The starting design is a 63-residue minibinder that lays its first strand along a strand of its target, NACHT, LRR and PYD domains-containing protein 1a-like from Percomorphaceae. All structures and changes in binding here come from computation, not experiment.

Target sequence: MIDSEETSYRFSVQGPGTYQCAVTRLVFNMTQQGQLSYRIIQWDESLLQSAGKTPAGPLYSIQCSEDAVSQLHLPHCETQPELITGGLSVVHFTDDGMSILEPLLITNTHVVVDVHHFSAFWLGVGSI

Starting design: QKKLPPIAIIVDLSNVKDPKERERIRKEAIKEAKKLKKEYPDAYVYVIYSLDGKQIEEGIEDN

Computed backbone of the complex, before any changes:
């Protein structure tokens, strides 16, 4: 069970820019204004395991009032990501199930993914 | 050259009731914003605090 009080975050974003959350380390690339709401939630580890993956960072529930988020930078905890070619990916959970999104970029700290047209539900970094 | 887009550190303090913890988080956010300003001196870098439905913005001075 997830207690929403200590994990829920809300902001009114005023326009285009890069917005970095100090606490969760999420990064949002915004193309316009919007109301952001997000929190850290529990992975469904049995589903993740069935896809041959384990959690490599927090799973986030993300919503925005507008189609204003173009890219997300999701934190990961892999210490040597360059040694795991194709080993980090973004796991996306929707009402229709689980899918794997291809990263645009993997850095030492974050995985970047294109999220155009997402309502943004549940996203996190997984590892093989 | 090229102008960088604005970069904001965002901090929601609404779920943090302890004033001591709020101050710790604010100091860390400012520290991160100053680090970003050094890395991207041509960008506007600032902090957005959200508390009880209100937002306050604080710019980072570069010395």
């Amino acid at each position: 069970m997830i207690d929403s009080e200590e994990t829920s975050y809300r902001f009114s974003v005023q326009g285009p820019g890069t917005y970095q959350c100090a606490v969760t380390r999420l990064v949002f690339n915004m193309t316009q204004q919007g109301q952001l709401s997000y929190r850290i939630i529990q992975w469904d580890e049995s589903l993740l395991q069935s896809a041959g993956k384990t959690p490599a960072g927090p799973l986030y529930s993300i919503q925005c009032s507008e189609d204003a988020v173009s890219q997300l930078h999701l934190p990961h905890c892999e210490t040597q990501p360059e040694l795991i070619t194709g080993g980090l990916s973004v796991v996306h959970f929707t009402d229709d199930g689980m899918s794997i999104l291809e990263p645009l970029l993997i850095t030492n700290t974050h995985v970047v993914v294109d999220v155009h047209h997402f309502s943004a539900f549940w996203l996190g970094v997984g590892s093989i | 050259q090229k102008k960088l887009p604005p970069i904001a550190i965002i901090v929601d303090l609404s779920n943090v009731k302890d004033p001591k913890e709020r101050e710790r988080i604010r100091k860390e956010a400012i520290k991160e914003a100053k680090k970003l300003k050094k890395e991207y001196p041509d960008a506007y870098v600032y902090v957005i605090y959200s508390l009880d439905g209100k937002q306050i913005e604080e710019g980072i001075e570069d010395n």

Binder Pro6, Ala8 and Ile10 form backbone hydrogen bonds along target Thr18, Gln20 and Ala22. Binder Ile10, Asp12, Ile48 and Ser50 cover a largely aromatic patch around target Tyr9, Phe11 and Tyr19. Each variant is made from, and compared with, the working design, the best so far. Mutations always refer to the binder.

## Variant 1

Pro6→Arg, Ile10→Val and Val11→Gly are predicted to impair binding severely, and no reliable complex emerges. Ile10 packs against target Phe11, Tyr19, Gln20 and Cys21. Valine may fill that space less well, and the neighboring glycine may loosen the pairing strand.

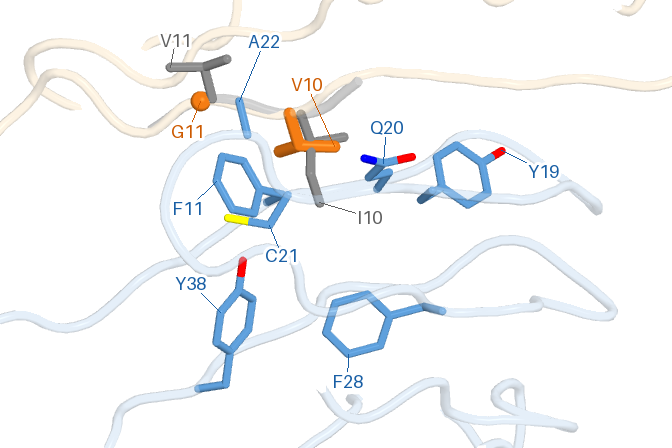
Ile10→Val and Val11→Gly near target Phe11, Tyr19 and Ala22, with old side chains gray, new ones orange and target residues blue. Each close-up shows one of several predicted models, with close polar atoms joined by dashes; a bond that most other predictions lack is treated as absent in the text.

## Variant 2

With Asn15→Val and Glu57→Asp, predicted affinity decreases. Val15 packs on target Thr7 and Tyr9 but gives up the asparagine's hydrogen bond to the target Ser8 backbone. Binder Asp12 also loses its bond to the target Arg10 backbone, and position 57 no longer grazes target Gln14. The new packing apparently does not repay these losses.

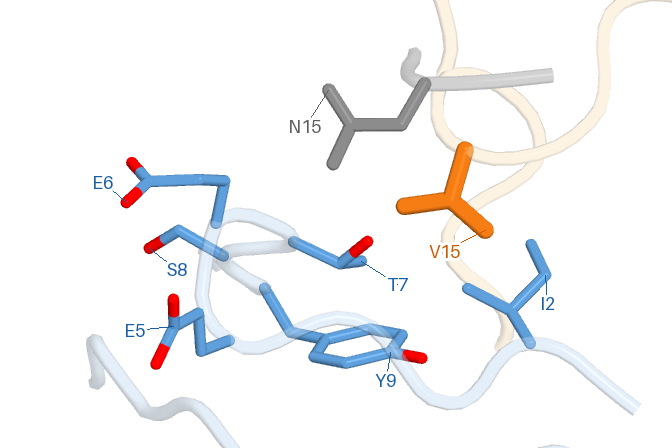
Asn15→Val beside target Thr7, Ser8 and Tyr9.

## Variant 3

Ile9→Phe with Asp12→Ile is computed to be highly unfavorable, leaving the binder's placement uncertain. Ile9 rests on target Gln20 and Ala22, where a ring may be too bulky. Isoleucine at 12 cannot reproduce the aspartate's hydrogen bond to target Arg10, and may fit poorly against target Tyr9 and Phe11.

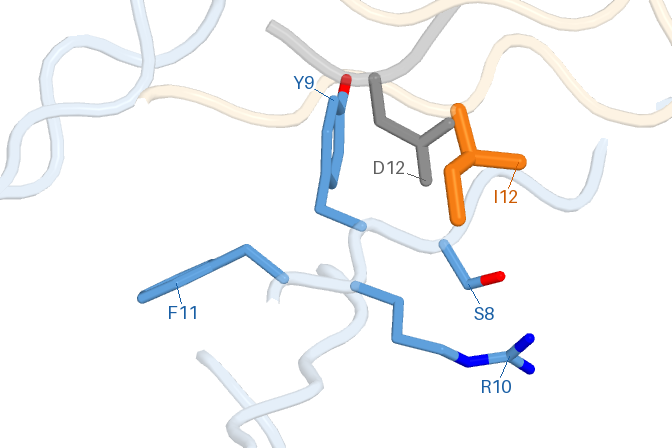
Asp12→Ile beside target Tyr9, Arg10 and Phe11.

## Variant 4

Pro6→Asn and Tyr46→Lys are predicted to be neutral, so the working design stays. Asn6 keeps the backbone bond to target Thr18 and adds a hydrogen bond to the target Pro16 backbone. Position 46 loses its glancing contact with target Tyr19, and binder Ile7 stops packing on target Thr18. These peripheral changes may cancel.

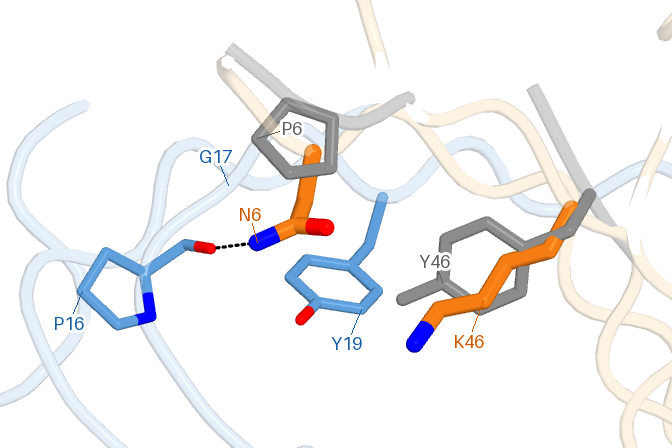
Pro6→Asn and Tyr46→Lys near target Pro16, Gly17 and Tyr19.

## Variant 5

For Ile10→Glu, Asn15→Gly and Gln55→Glu, the predicted effect is strongly negative, with no trustworthy pose. The likeliest cause is a carboxylate among the target rings that Ile10 covers, since burying charge is costly. Glycine also removes the side chain at 15, and Glu55 brings charge beside target Ser12.

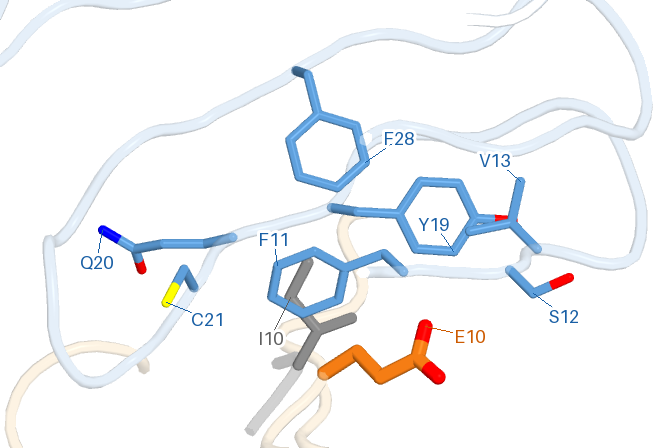
Ile10→Glu among target Phe11, Tyr19 and Cys21.

## Variant 6

Pro6→Met, Ile10→Asn and Asn15→Asp are predicted to be very deleterious, and the binder finds no convincing position. Although uncharged, asparagine at 10 probably lacks hydrogen-bond partners against target Phe11 and Tyr19. The loop mutations may contribute too.

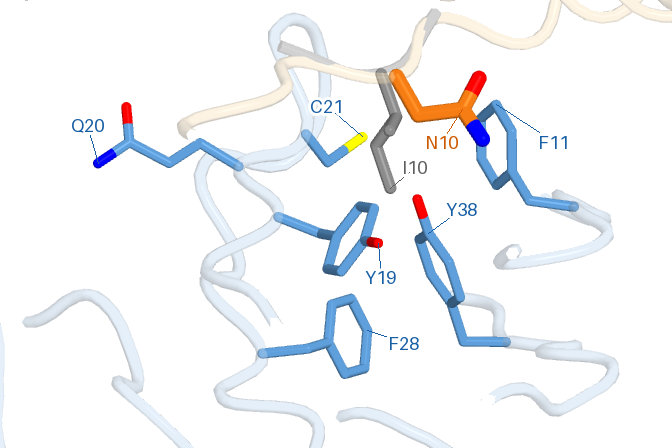
Ile10→Asn near target Phe11 and Tyr19, with the variant overlaid on the earlier design's pose.

## Variant 7

Predicted affinity decreases sharply with Asp12→Tyr and Tyr46→Phe, and the modelled complex is unreliable. Position 46 only brushes target Tyr19 and has tolerated lysine, so suspicion falls on Tyr12. Its ring may not fit where the aspartate tucks against target Tyr9 and Phe11.

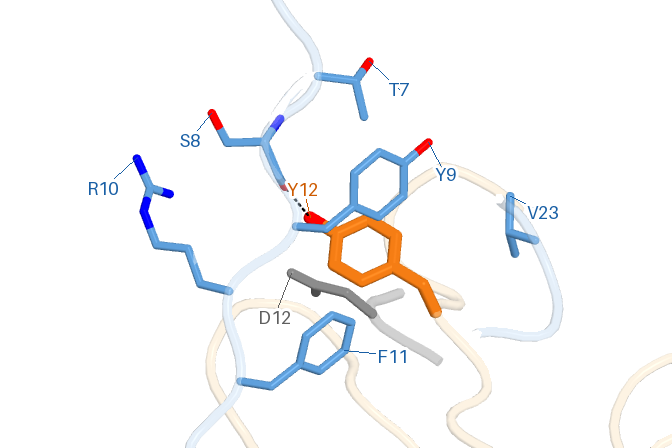
Asp12→Tyr beside target Tyr9, Arg10 and Phe11.

## Variant 8

Asp12→Pro and Asn15→His are predicted to improve binding, and both enter the working design. Pro12 gives up the hydrogen bond to target Arg10, but keeps the packing on target Tyr9 and Phe11 and extends it to Cys21 and Val23. His15 trades the bond to target Ser8 for packing on Thr7, while binder Ile48 and Gln55 now pack on target Phe11. A compact, nonpolar ring plausibly suits this patch better than aspartate, though the two mutations share the credit.

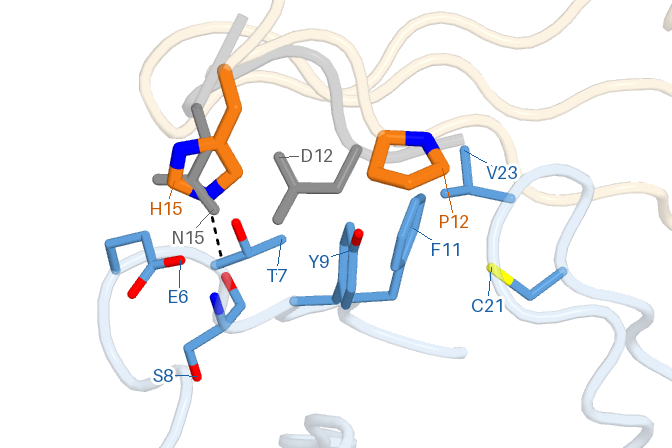
Asp12→Pro and Asn15→His near target Thr7, Tyr9, Phe11, Cys21 and Val23.

## Variant 9

The combination of Pro6→Asn, Pro12→Thr and Tyr46→Arg is computed to be strongly unfavorable and yields no dependable pose. Asn6 and a positive charge at 46 were tolerated in variant 4, which points to Thr12. It may lack both proline's backbone restraint and its fit against target Cys21 and Val23.

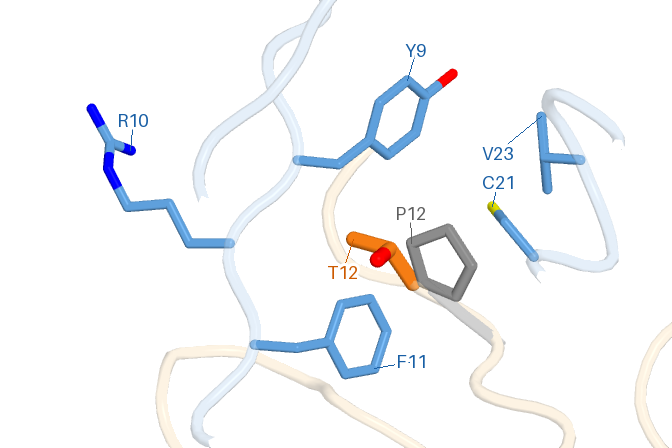
Pro12→Thr near target Tyr9, Phe11, Cys21 and Val23, with the variant overlaid on the earlier design's pose.

## Variant 10

Pro12→Ala, Leu36→Phe and Ile48→Glu bring a large decrease in predicted affinity, with the docking left in doubt. Alanine offers less surface than proline, and Glu48 puts charge where isoleucine covers target Phe11 and Tyr19. Either could be costly, whereas Leu36 only skims target Gln20.

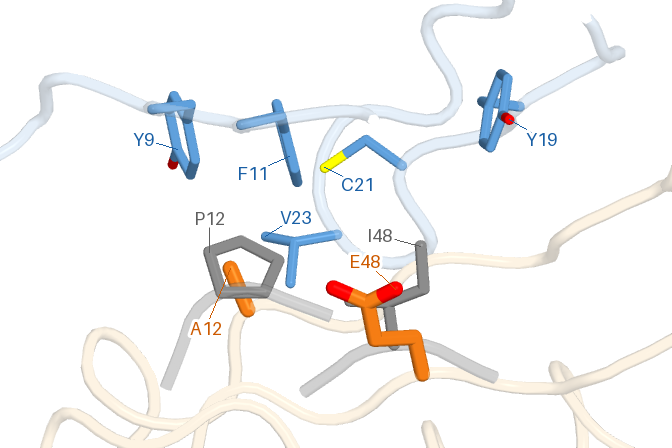
Pro12→Ala and Ile48→Glu near target Tyr9, Phe11 and Tyr19.

## Variant 11

Pro5→Ala, Pro6→Leu and Ile10→Leu are predicted to impair binding greatly, and no credible complex forms. The prolines lie by target Gly17 and Thr18, and losing both may loosen the entry to the pairing strand. Leucine keeps position 10 hydrophobic, and its own effect cannot be separated here.

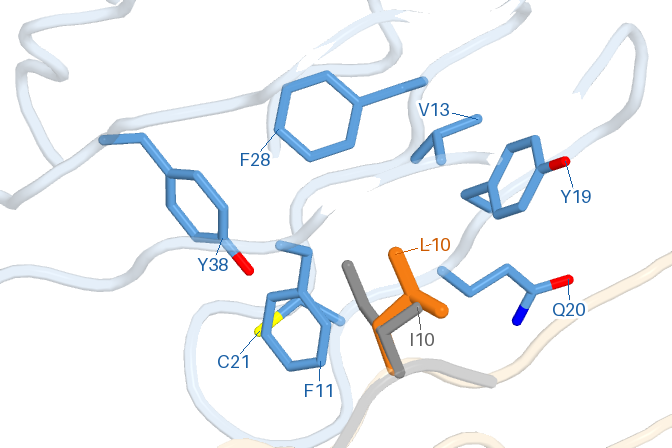
Ile10→Leu near target Phe11, Tyr19 and Phe28, with the variant overlaid on the earlier design's pose.

## Variant 12

The predicted effect of Ala8→Ile, Val11→Ile and Gln55→Glu is strongly negative. Ile8 keeps the backbone bonds to target Thr18 and Gln20 and still packs on target Tyr19, but binder Ile48 loses Tyr19 and Ile7 loses Thr18. Glu55 keeps its hydrogen bond to target Ser12 without packing there, and Ile11 remains marginal. Bulk at 8 may crowd its neighbors, though these modest changes hardly explain so large a drop.

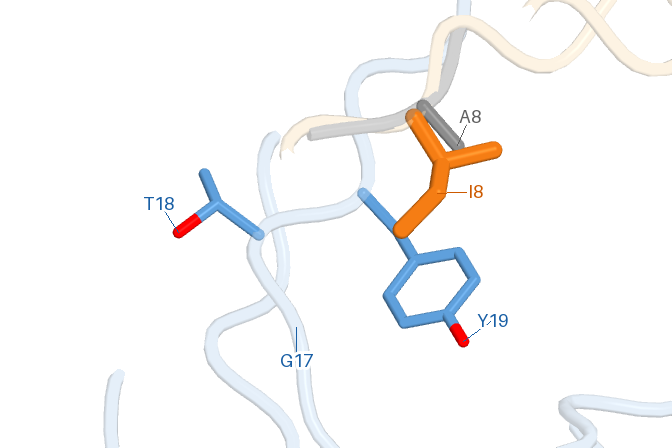
Ala8→Ile beside target Gly17, Thr18 and Tyr19.

## Variant 13

Together, Pro6→Phe, Ile7→Tyr and Ile48→Val are predicted to be highly deleterious, leaving the pose unresolved. Adjacent aromatic rings may disturb the strand pairing at target Thr18, while the shorter Val48 may cover target Phe11 and Tyr19 less fully.

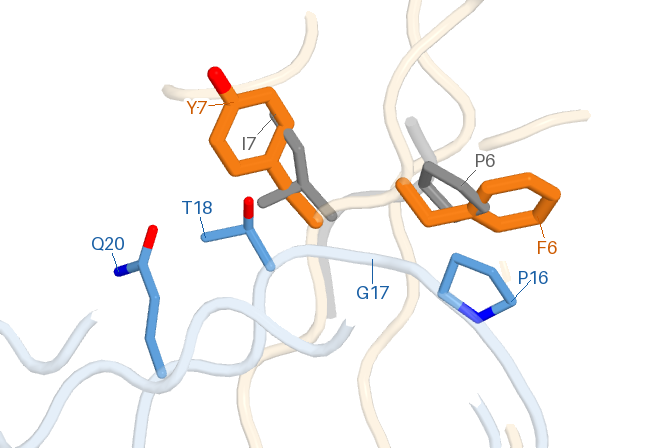
Pro6→Phe and Ile7→Tyr near target Pro16 and Thr18, with the variant overlaid on the earlier design's pose.

## Variant 14

With Pro6→Leu, Ile9→Val and His15→Gln, predicted affinity decreases steeply and no placement is convincing. The original residues meet target Thr18, Ala22 and Thr7, respectively. Leu6 recurs from variant 11, but these contacts do not identify a cause.

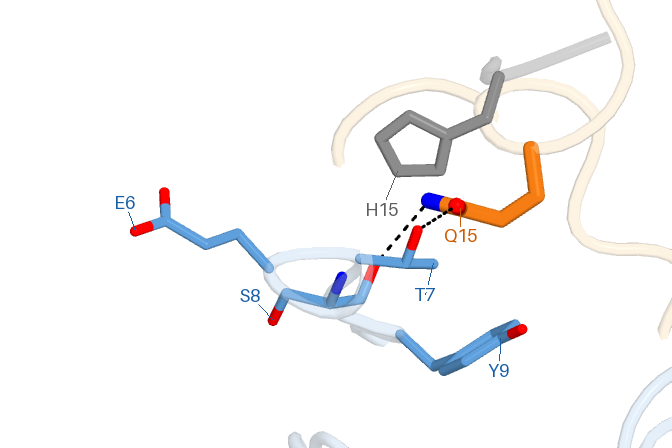
His15→Gln beside target Thr7, Ser8 and Tyr9.

## Variant 15

Ile10→Glu with Val11→Ile is computed to be very unfavorable, again without a reliable pose. Val11 makes only light contact with target Phe11 and Ala22, and its replacement is conservative. That strengthens the inference that the patch under position 10 rejects charge.

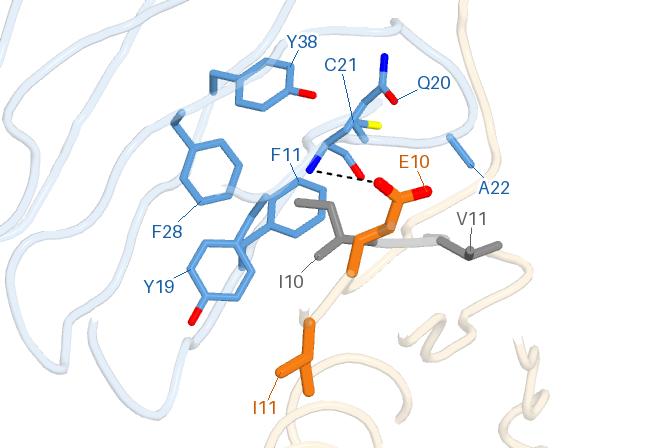
Ile10→Glu and Val11→Ile near target Phe11, Tyr19 and Ala22.

## Variant 16

Predicted affinity increases with Ala8→Gly, Ile10→Leu and Tyr46→His, and the working design takes all three. Leu10 keeps the backbone bonds and the packing on target Phe11, Tyr19 and Gln20, and also reaches Cys21 and Phe28. Gly8 stops packing on target Tyr19 but stays paired with the target strand, and His46 still only grazes Tyr19. Binder Ile9 gains packing on target Gln20 and His15 on target Tyr9, while Ile7 loses target Thr18 and Gln55 loses target Phe11.

Glycine may make room for leucine to settle deeper. Since Leu10 also appears in variant 11, any benefit seems to depend on the surrounding residues.

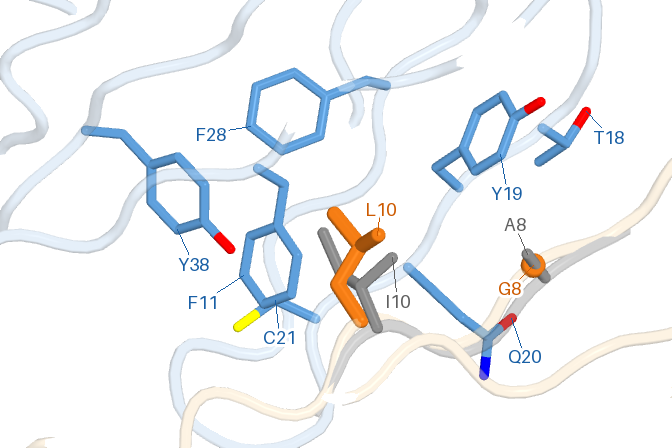
Ile10→Leu and Ala8→Gly near target Phe11, Tyr19, Cys21 and Phe28.

## Variant 17

Ile7→Glu, Glu32→Gln and Leu36→Tyr are predicted to impair binding markedly. The binder shifts, and its residues 9, 32 and 36 all lose touch with target Gln20, while Glu7 still just brushes target Thr18. The mutated positions had only slight contacts, so the damage may be indirect, perhaps through the packing of the binder's helix against its sheet.

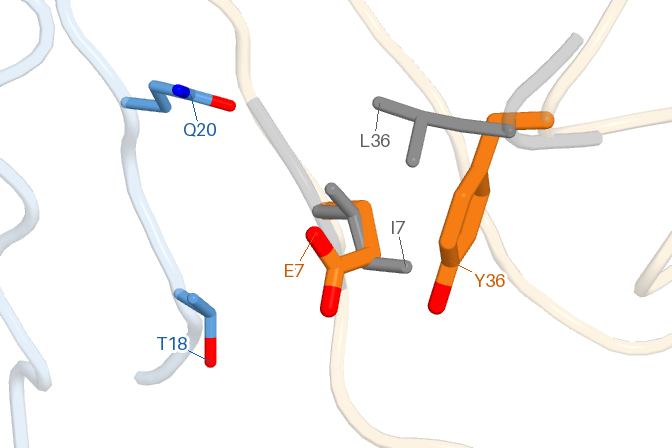
Ile7→Glu and Leu36→Tyr near target Thr18 and Gln20.

## Variant 18

His46→Trp, Ile48→Phe and Ser50→Glu leave predicted affinity essentially unchanged and are not carried forward. Phe48 covers target Phe11 and Tyr19 as isoleucine does. Glu50 still packs on target Phe11 but loses the serine's hydrogen bond to the target Arg10 backbone. Trp46 makes no lasting contact, and binder Gln55 regains target Phe11. Position 48 appears to have room for a larger hydrophobic residue.

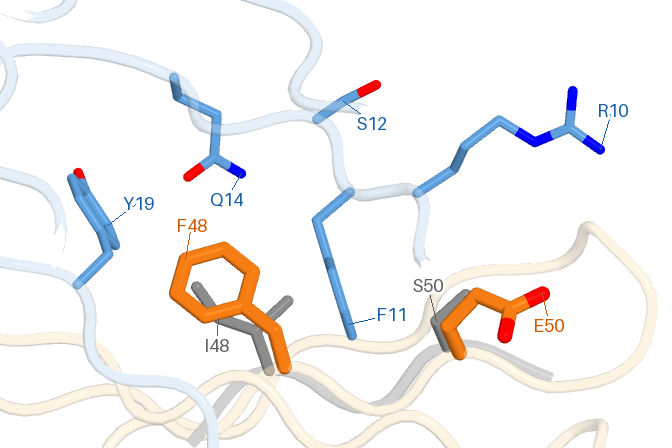
Ile48→Phe and Ser50→Glu near target Arg10, Phe11 and Tyr19.

## Variant 19

For Leu10→Phe, Ile48→Met and Gln55→Arg, the predicted effect is heavily negative. The binder moves to a different surface, where Phe10 packs on target Ala56, Gly57 and Pro58, all three new residues touch target Cys77, and Arg55 forms a salt bridge with target Glu78. Phenylalanine may be too large for leucine's pocket, and the new contacts evidently do not compensate for leaving it.

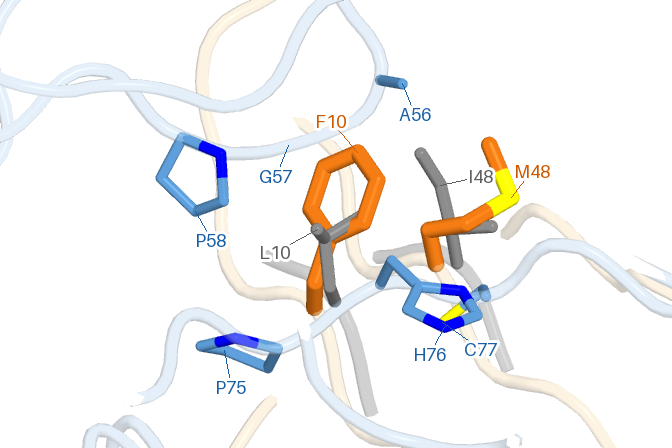
Leu10→Phe and Ile48→Met near target Ala56, Pro58 and Cys77, with the old binder overlaid on the new pose.

## What the target wants

The best design overall is variant 16, which carries Ala8→Gly, Ile10→Leu, Asp12→Pro, Asn15→His and Tyr46→His. Its interface is modelled with confidence, and it is predicted to bind better than the starting design.

Final design: QKKLPPIGILVPLSHVKDPKERERIRKEAIKEAKKLKKEYPDAYVHVIYSLDGKQIEEGIEDN

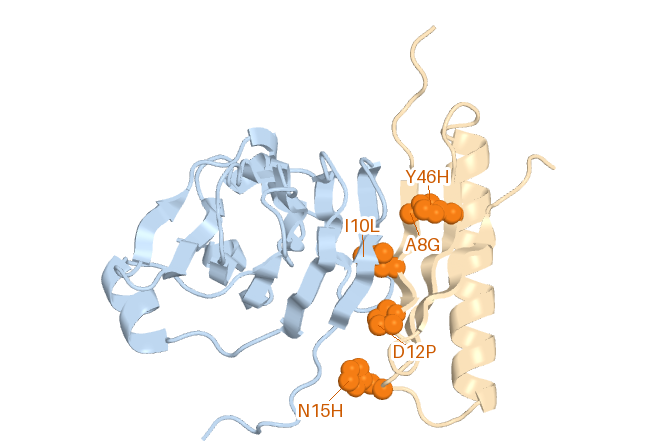
The whole final complex, with the target pale blue, the binder pale orange and side chains that differ from the start as orange spheres.

The predictions favor a binder strand that pairs, through positions 6, 8 and 10, with the backbone of target Thr18, Gln20 and Ala22, and closely fitted nonpolar side chains over the neighboring aromatic patch. Position 10 does best with leucine reaching target Phe28, alongside glycine at 8. Position 12 favors proline against target Tyr9, Phe11, Cys21 and Val23, and position 48 takes isoleucine or phenylalanine over target Phe11 and Tyr19. At the rim, binder His15, Ser50 and Gln55 supply hydrogen bonds to the backbone of target Ser8, Arg10 and Ser12, respectively, while position 46 is permissive.

The predictions argue against polar, charged or aromatic residues at 10, charge at 48, bulk at 8 or 36, large hydrophobic residues at 6, and replacing Pro12. Because every variant combines mutations, these preferences remain inferences, firmest where they recur, at positions 10 and 12.